A phenylalanine in a loop is the most distinctive residue of this site on a single-stranded DNA-binding protein from Comamonadaceae. Beside it, strands present both hydrophobic and acidic side chains. The binder is a nanobody, and both chains are numbered sequentially, without an antibody numbering scheme.

Target: MIDALISGRIRGAVTVRTSKNGKPFAAWRIATTDKNGDGVLCSCIAFSTTAIDAVQRLSDGDSLAVSGEAAINAWQGNDGLQRQGLDVLAHAVLTAYHLGRKRKGSEPPQDDREGGAT

Starting nanobody: DVQLVESGGGLVQPGGSLRLSCAASGRTSSIILMGWFRQAPGKAREFVVAISRGGVTYDAVSLEGRFTISRDNAKNTVYLQINSLRPEDTAVYYCASISFRRFDAETIETLFDYWGQGTLVTVSS

Here is the predicted structure of the unmutated complex.
Amino acid sequence: MIDALISGRIRGAVTVRTSKNGKPFAAWRIATTDKNGDGVLCSCIAFSTTAIDAVQRLSDGDSLAVSGEAAINAWQGNDGLQRQGLDVLAHAVLTAYHLGRKRKGSEPPQDDREGGAT
Amino acid sequence: DVQLVESGGGLVQPGGSLRLSCAASGRTSSIILMGWFRQAPGKAREFVVAISRGGVTYDAVSLEGRFTISRDNAKNTVYLQINSLRPEDTAVYYCASISFRRFDAETIETLFDYWGQGTLVTVSS
């Protein structure tokens, strides 16, 4: 089992699906890089209410982190080269608001931080 | 490929309990989520509950705590305990799983790649 903490930026739209008689879920992608600077695309889903609420406020290019269970997804690109990414079942989502709170030990509480572009 | 086999269905009285089992075989290391759907006669199949490999559970909002999912990772098996059975619980119960694939789904049902053949639960009125 791979447990992962992944930080990066939303790529594309965040999709939220709601069903009266089913379980709501969110789906999105994260663009990130590995330690060598190579791009990694993560395909994420979430079922928890807290994670859905956090991610649905985000748009393309917004920063986030996720924690969850991951698997390697591999495919062959149009150029014949092997491509790799991650499929992630996200249990928690940390947004720019959450990241700021974790780093705010020296920041005044009257937050004018306008990173919440919708 | 993944194969899912349900067992444990049957006829029970209202207020009774059943334990359903779902054994997974094949490429089970690719499974990230296993769960249960049900389909009552003449109705659409609906999500019941799911559990991740790490043991995190996701329930449908209408279950009222009567359904408990658990898993045995060594056996690649999930269990559904159904308590306080009601006539409305009469349905075919399907085990289903999500493997590591792209998540281009429109509904929760379409997220699930592999399906068992179902086990019938009948609650007498």

All structures and outcomes here are model predictions, and experiments might show something different.

That phenylalanine is target F47, and the binder's L33, Y58, I108 and L111 gather around it. The binder's CDR2 loop hydrogen-bonds to target E69 and H91, while CDR3 covers target F25, I45 and D87. The binder has an F47 of its own, in the framework, which rests on target K23. Each mutant is built on the current lead, initially the starting nanobody, and compared with it.

## Mutant 1: I32E and T107I

I32 in CDR1 grazes target E69 and L89, and T107 in CDR3 grazes target F25. The mutant is strongly disfavored by the calculation. No reliable pose emerges, so new contacts cannot be read. A carboxylate between a leucine and another glutamate could suffer both burial and repulsion, though T107I may share the blame.

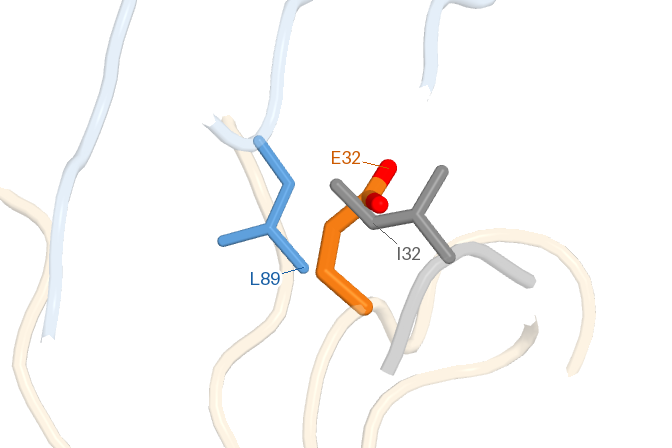
I32E beside target L89, with the old side chain gray, the new one orange and target residues blue. Only one of the repeated predictions is pictured each time, with dashes for its possible hydrogen bonds; the text counts only contacts that most of the models share.

## Mutant 2: R53K and F103V

R53 in CDR2 packs against target M1 and makes a backbone hydrogen bond to target E69. F103 in CDR3 lies on target S43, I45 and D87. Predicted affinity is lower. The pose shifts, K53 only brushes M1 and E69, and V103 finds no lasting partner. Binder R102 gains a salt bridge to target D87, but I108 leaves target F25. Either shorter side chain could have loosened the fit.

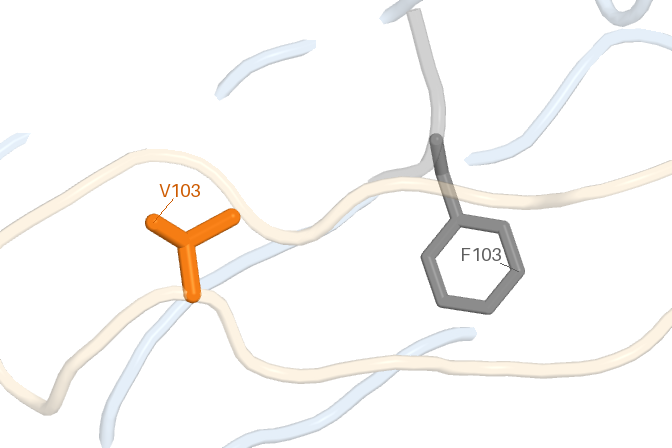
F103V, with the old binder laid onto the new pose and no target residue near enough to draw.

## Mutant 3: R101K and D104E

These CDR3 changes both preserve charge, where R101 lightly touches target D87 and D104 lightly touches target R29. Predicted binding is unchanged, and the lead stays. K101 still brushes D87, E104 has no stable contact, and the binder's F47 adds a backbone hydrogen bond to target N21. The original contacts were probably too slight for such swaps to matter.

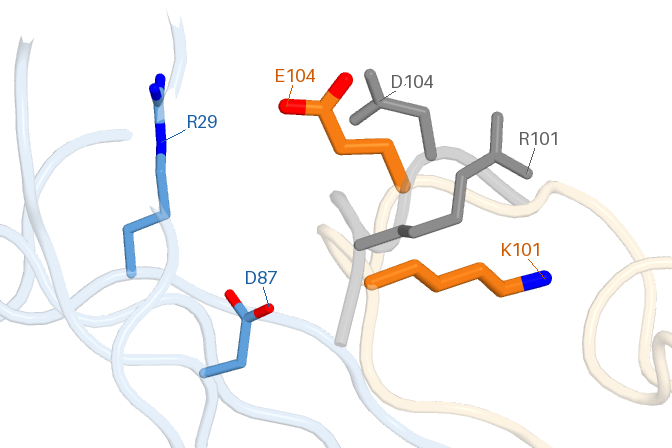
R101K and D104E with target R29 and D87.

## Mutant 4: F100Y and L111Y

In CDR3, F100 rests on target A71 and D87, while L111 fits against target F25, I45 and F47. The mutant underperforms in silico. In a shifted pose, Y100 lies on target I45 and D87, and Y111 loses steady contact. A bulky, polar-tipped ring may fit poorly in the leucine's hydrophobic niche, although the two tyrosines cannot be judged separately here.

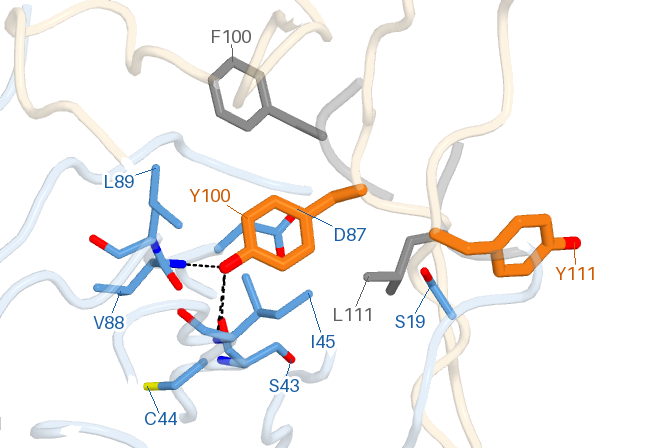
F100Y and L111Y with target residues including S19, I45 and D87.

## Mutant 5: G54S and F103Y

G54 in CDR2 makes a backbone hydrogen bond to target E69, and F103 covers target S43, I45 and D87. The calculation rates the mutant about equal to the current lead, which is retained. S54 keeps the backbone bond, adds another hydrogen bond to E69 and packs on target M1, whereas Y103 merely skims S43. A gain may offset a loss, or neither may count for much.

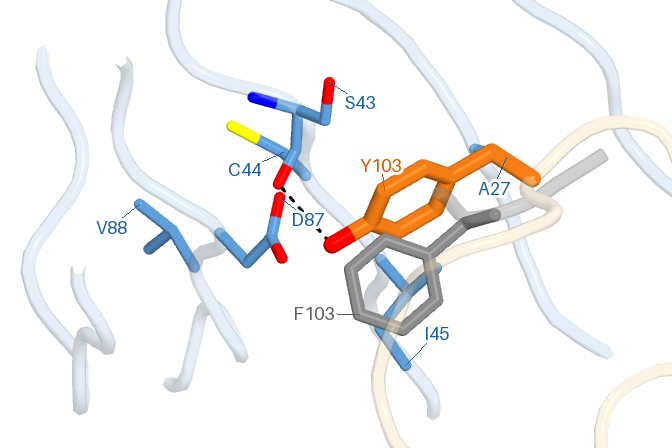
F103Y with target residues including S43, I45 and D87.

## Mutant 6: L33E and I98V

L33 in CDR1 packs against target F47, and I98 in CDR3 has no steady partner. This mutant is predicted to bind far worse, and it yields no trustworthy pose. The likelier cause is replacing a hydrophobic contact with a charge that is costly to strip of water, though I98V is not tested alone.

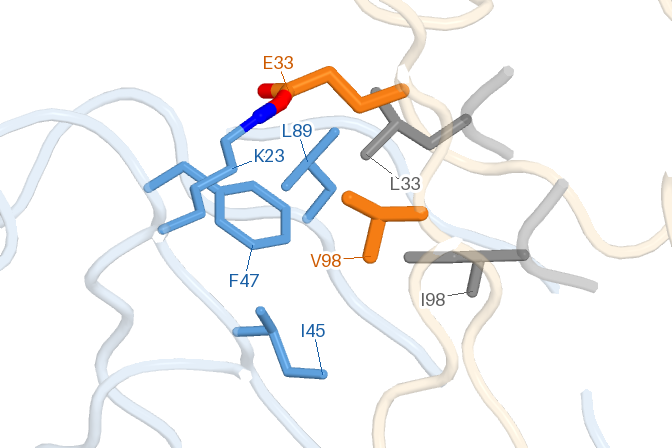
L33E and I98V with target K23, I45, F47 and L89.

## Mutant 7: F103G and A105G

Two CDR3 side chains are removed: F103 from target S43, I45 and D87, and A105 from the fringe of target R17 and F25. Predicted affinity is about the same, so the lead stands. G103 makes no lasting contact, but the pose shifts, bringing binder R102 into a salt bridge with target D87 and binder E106 onto target W75, which G105 also brushes. The ring at 103 appears replaceable, which casts more suspicion on R53K in mutant 2.

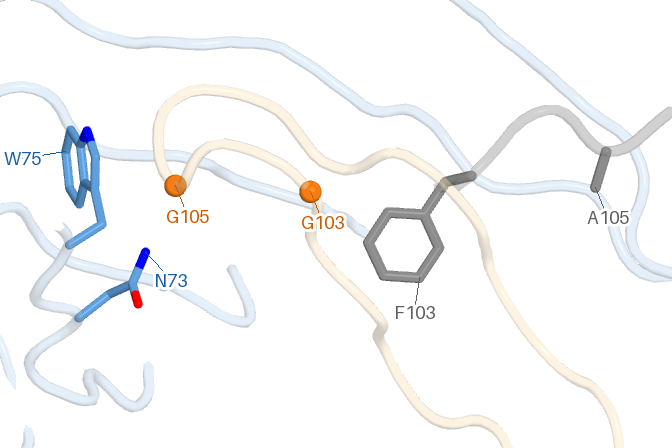
F103G and A105G with target N73 and W75, the old binder laid onto the new pose.

## Mutant 8: L33W and R101Y

Aromatic rings replace L33, which sits on target F47, and R101, which grazes target D87. Predicted binding is sharply reduced, with no dependable pose. Tryptophan may be too large for position 33. Together with mutant 6, this suggests that both size and hydrophobicity matter there, though R101Y could also contribute.

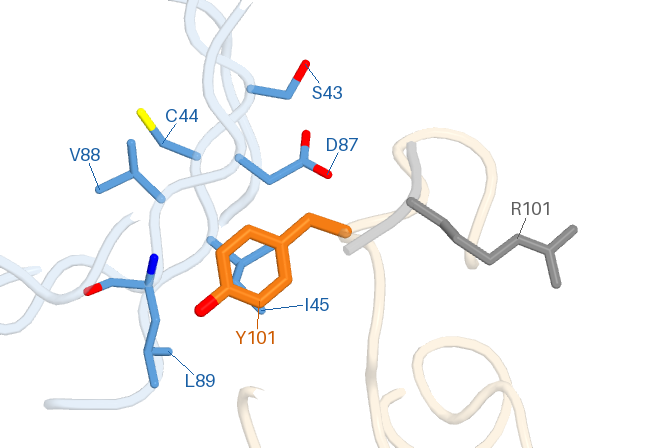
R101Y laid onto the earlier design's pose, with target residues including I45, D87 and L89.

## Mutant 9: I98L and T107S

I98 has no regular contact with the target, and T107 just reaches target F25. The mutant outperforms in silico and becomes the current lead, carrying both changes forward. L98 now brushes target F47, while S107 keeps the light touch on F25. Leucine branches farther from the backbone than isoleucine and may reach the ring more easily, but so faint a contact does not fully explain the gain.

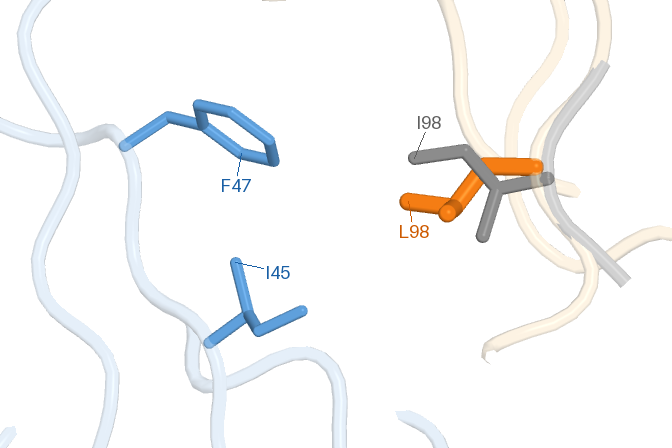
I98L with target I45 and F47.

## Mutant 10: V56I and L111Y

V56 in CDR2 leans on target H91, and L111 sits against target F25, I45 and F47. Predicted affinity is much lower, and the complex cannot be placed with confidence. Tyrosine at 111 has now accompanied a loss with two different partners, making crowding there more plausible. The effect of V56I remains unknown.

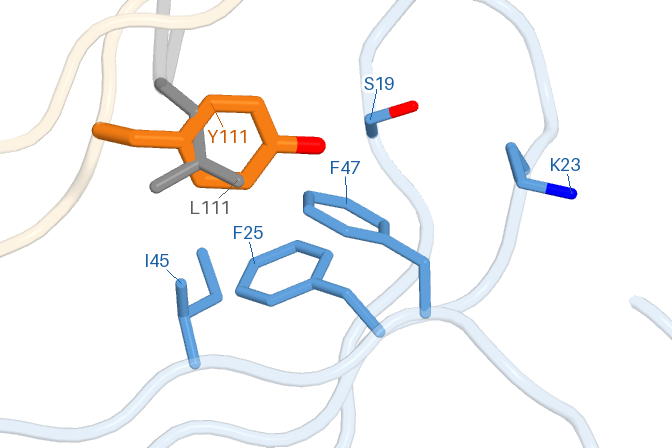
L111Y with target residues including F25, I45 and F47.

## Mutant 11: G54N and A105S

G54 supplies its backbone bond to target E69, while A105 lightly touches target R17 and F25. The calculation disfavors this pair. N54 packs on target M1 and E69 and hydrogen-bonds to target D3, but the backbone bond is gone, and S105 has no steady contact. Serine at 54 preserved that bond, so the larger asparagine may disturb the loop. A105S could also carry a cost.

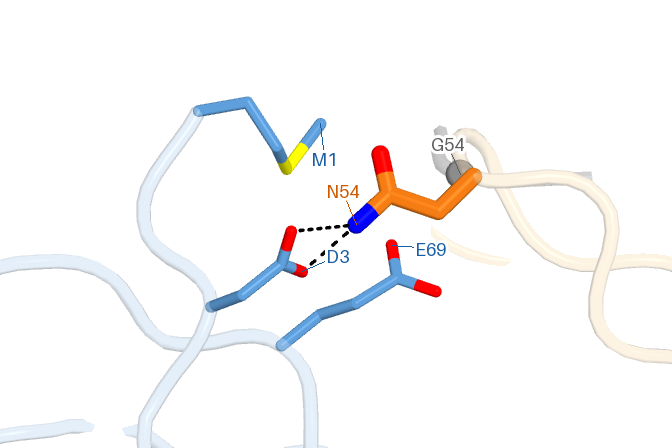
G54N with target M1, D3 and E69.

## Mutant 12: G54S and L111F

The changes fall on G54, bonded to target E69, and L111, nestled against target F25, I45 and F47. The mutant underperforms badly in silico and gives no reliable pose. Since G54S was tolerated in mutant 5, L111F is the stronger suspect. Phenylalanine lacks tyrosine's hydroxyl, so the ring's bulk or shape may be the problem.

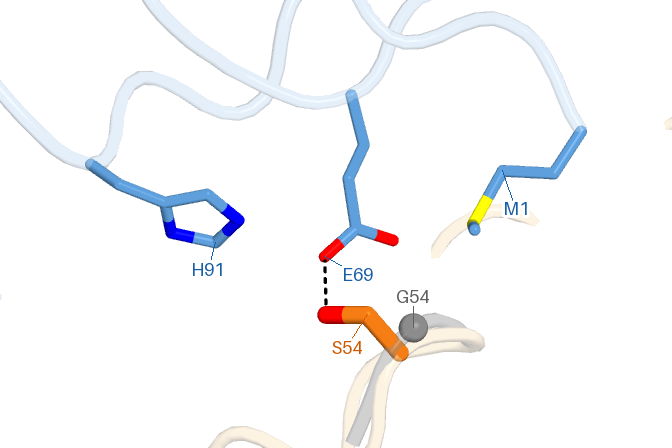
G54S with target M1, E69 and H91.

## Mutant 13: S99P and L111G

S99 in CDR3 skims target D87, and L111 packs on target F25, I45 and F47. Predicted binding is greatly reduced. The pose shifts, leaving G111 grazing target S19 and P99 without a stable partner, and binder R53 loses its backbone bond to target E69. Glycine presumably leaves the hydrophobic niche empty, while proline may also distort the loop.

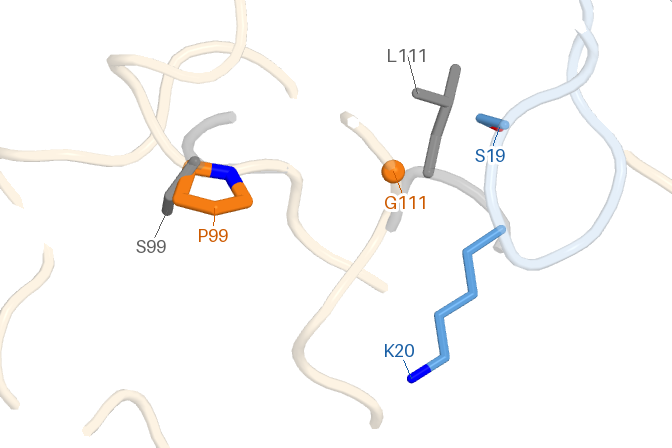
L111G and S99P with target S19 and K20, the old binder laid onto the new pose.

## Mutant 14: E106Q and S107I

In CDR3, E106 brushes target R17 and S107 brushes target F25. Predicted binding is essentially unchanged, and neither change is kept. Q106 still grazes R17, while I107 has no steady contact. The pose shifts, trading binder R53's backbone bond to target E69 and binder I108's packing on target F47 for backbone bonds to target D87 and R17. Isoleucine at 107 seems tolerable, which points toward I32E in mutant 1.

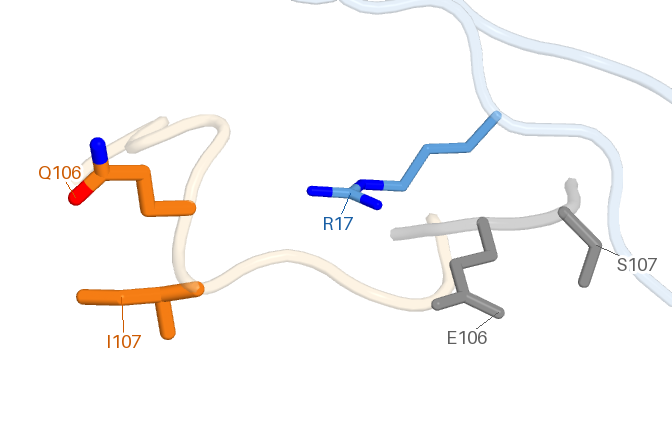
E106Q and S107I with target R17, the old binder laid onto the new pose.

## Mutant 15: R101G and A105G

In the current lead, R101 has no steady contact, and A105 grazes target R17 and F25. The mutant is favored by the calculation and takes over as lead with both glycines. G101 makes a backbone hydrogen bond to target D87, while G105 keeps its light contacts. Binder L33 now packs on target L89 and binder L98 on target F47, and F100 exchanges target I45 and V88 for A70. Glycine's backbone freedom may let CDR3 settle more closely.

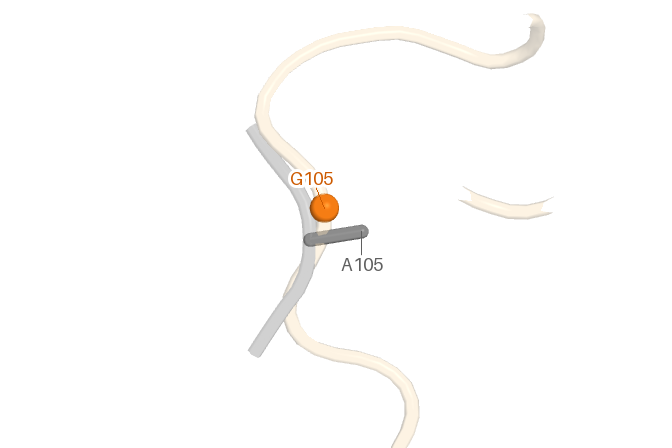
A105G, with no target residue close enough to be drawn.

## Mutant 16: L98I and G105A

Two starting residues return, replacing L98, which packs on target F47, and G105, which skims target R17 and F25. The mutant is predicted to bind worse. I98 only grazes target I45 and F47, and A105 has no lasting contact. Binder E106 loses a salt bridge to target R17, and binder D59 loses a backbone bond to target K23. At least one of L98 and G105 evidently helps, perhaps by positioning its neighbors.

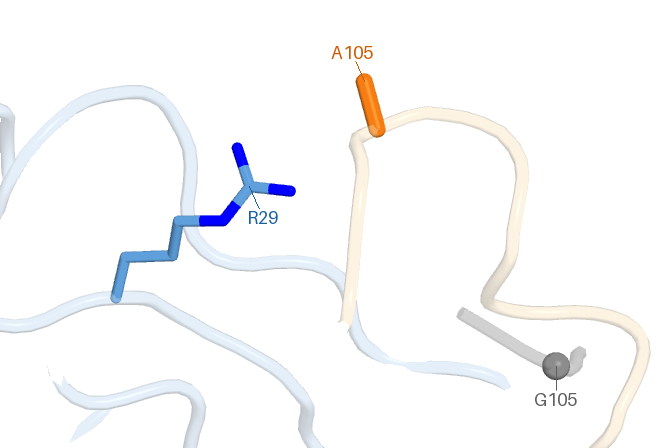
G105A with target R29, the old binder laid onto the new pose.

## Mutant 17: I32A and F100Y

I32 lightly touches target I45 and L89, and F100 lies across target A70, A71 and D87. Predicted affinity is higher, and both changes are kept. A32 still grazes L89, while Y100 retains the ring's contacts and extends to target E69. Tyrosine may suit this partly polar surface, and alanine may give it room, but their contributions are not separated. The result also suggests that L111Y drove the loss in mutant 4.

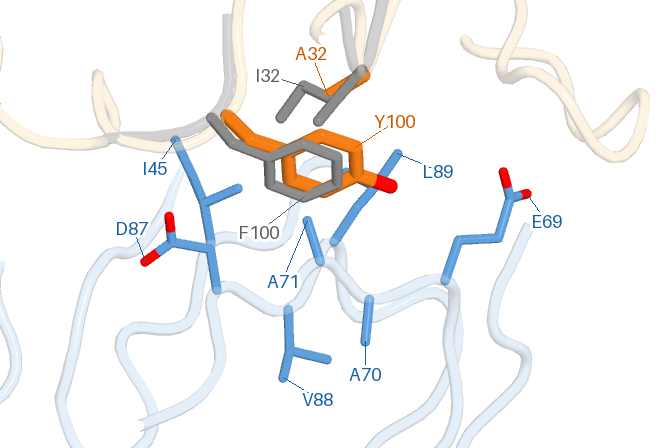
F100Y and I32A with target residues including E69, A70, A71, D87 and L89.

## What the target wants

Mutant 17 is the best design overall, carrying I32A, I98L, F100Y, R101G, A105G and T107S. It is predicted to bind far better than the starting nanobody, with a confidently modelled interface.

Final nanobody: DVQLVESGGGLVQPGGSLRLSCAASGRTSSIALMGWFRQAPGKAREFVVAISRGGVTYDAVSLEGRFTISRDNAKNTVYLQINSLRPEDTAVYYCASLSYGRFDGESIETLFDYWGQGTLVTVSS

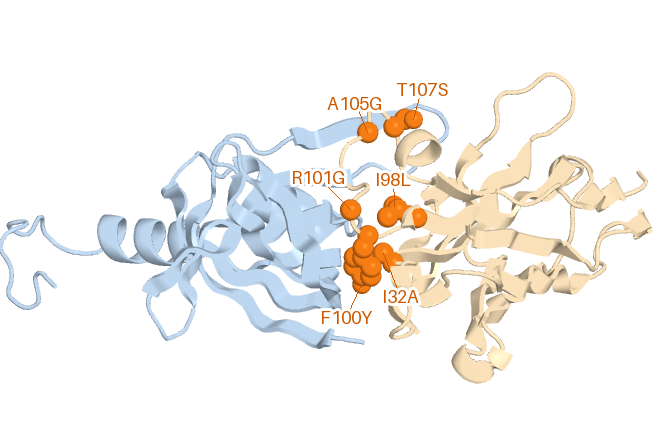
The final complex, with the target pale blue, the binder pale orange and side chains that differ from the start as orange spheres.

The predictions favor medium-sized aliphatic side chains around the target's hydrophobic patch of F25, I45, F47 and L89, supplied by binder L33, L98, I108 and L111. Leucine at 111 has the most consistent support, although every change here was tested with a partner.

At the polar edges, the favored design keeps binder S52, R53 and G54 hydrogen-bonded to target E69, and binder Y58 bonded to target H91. In CDR3, it lays Y100 along target E69 to A71, offers the backbone of G101 to target D87 and pairs E106 with target R17. Small residues suit binder positions 32 and 105, while 103 and 107 appear more forgiving.

The calculations argue against aromatic rings or glycine at binder position 111, glutamate at 32 or 33, and tryptophan at 33. More tentatively, they disfavor lysine at 53 and asparagine at 54.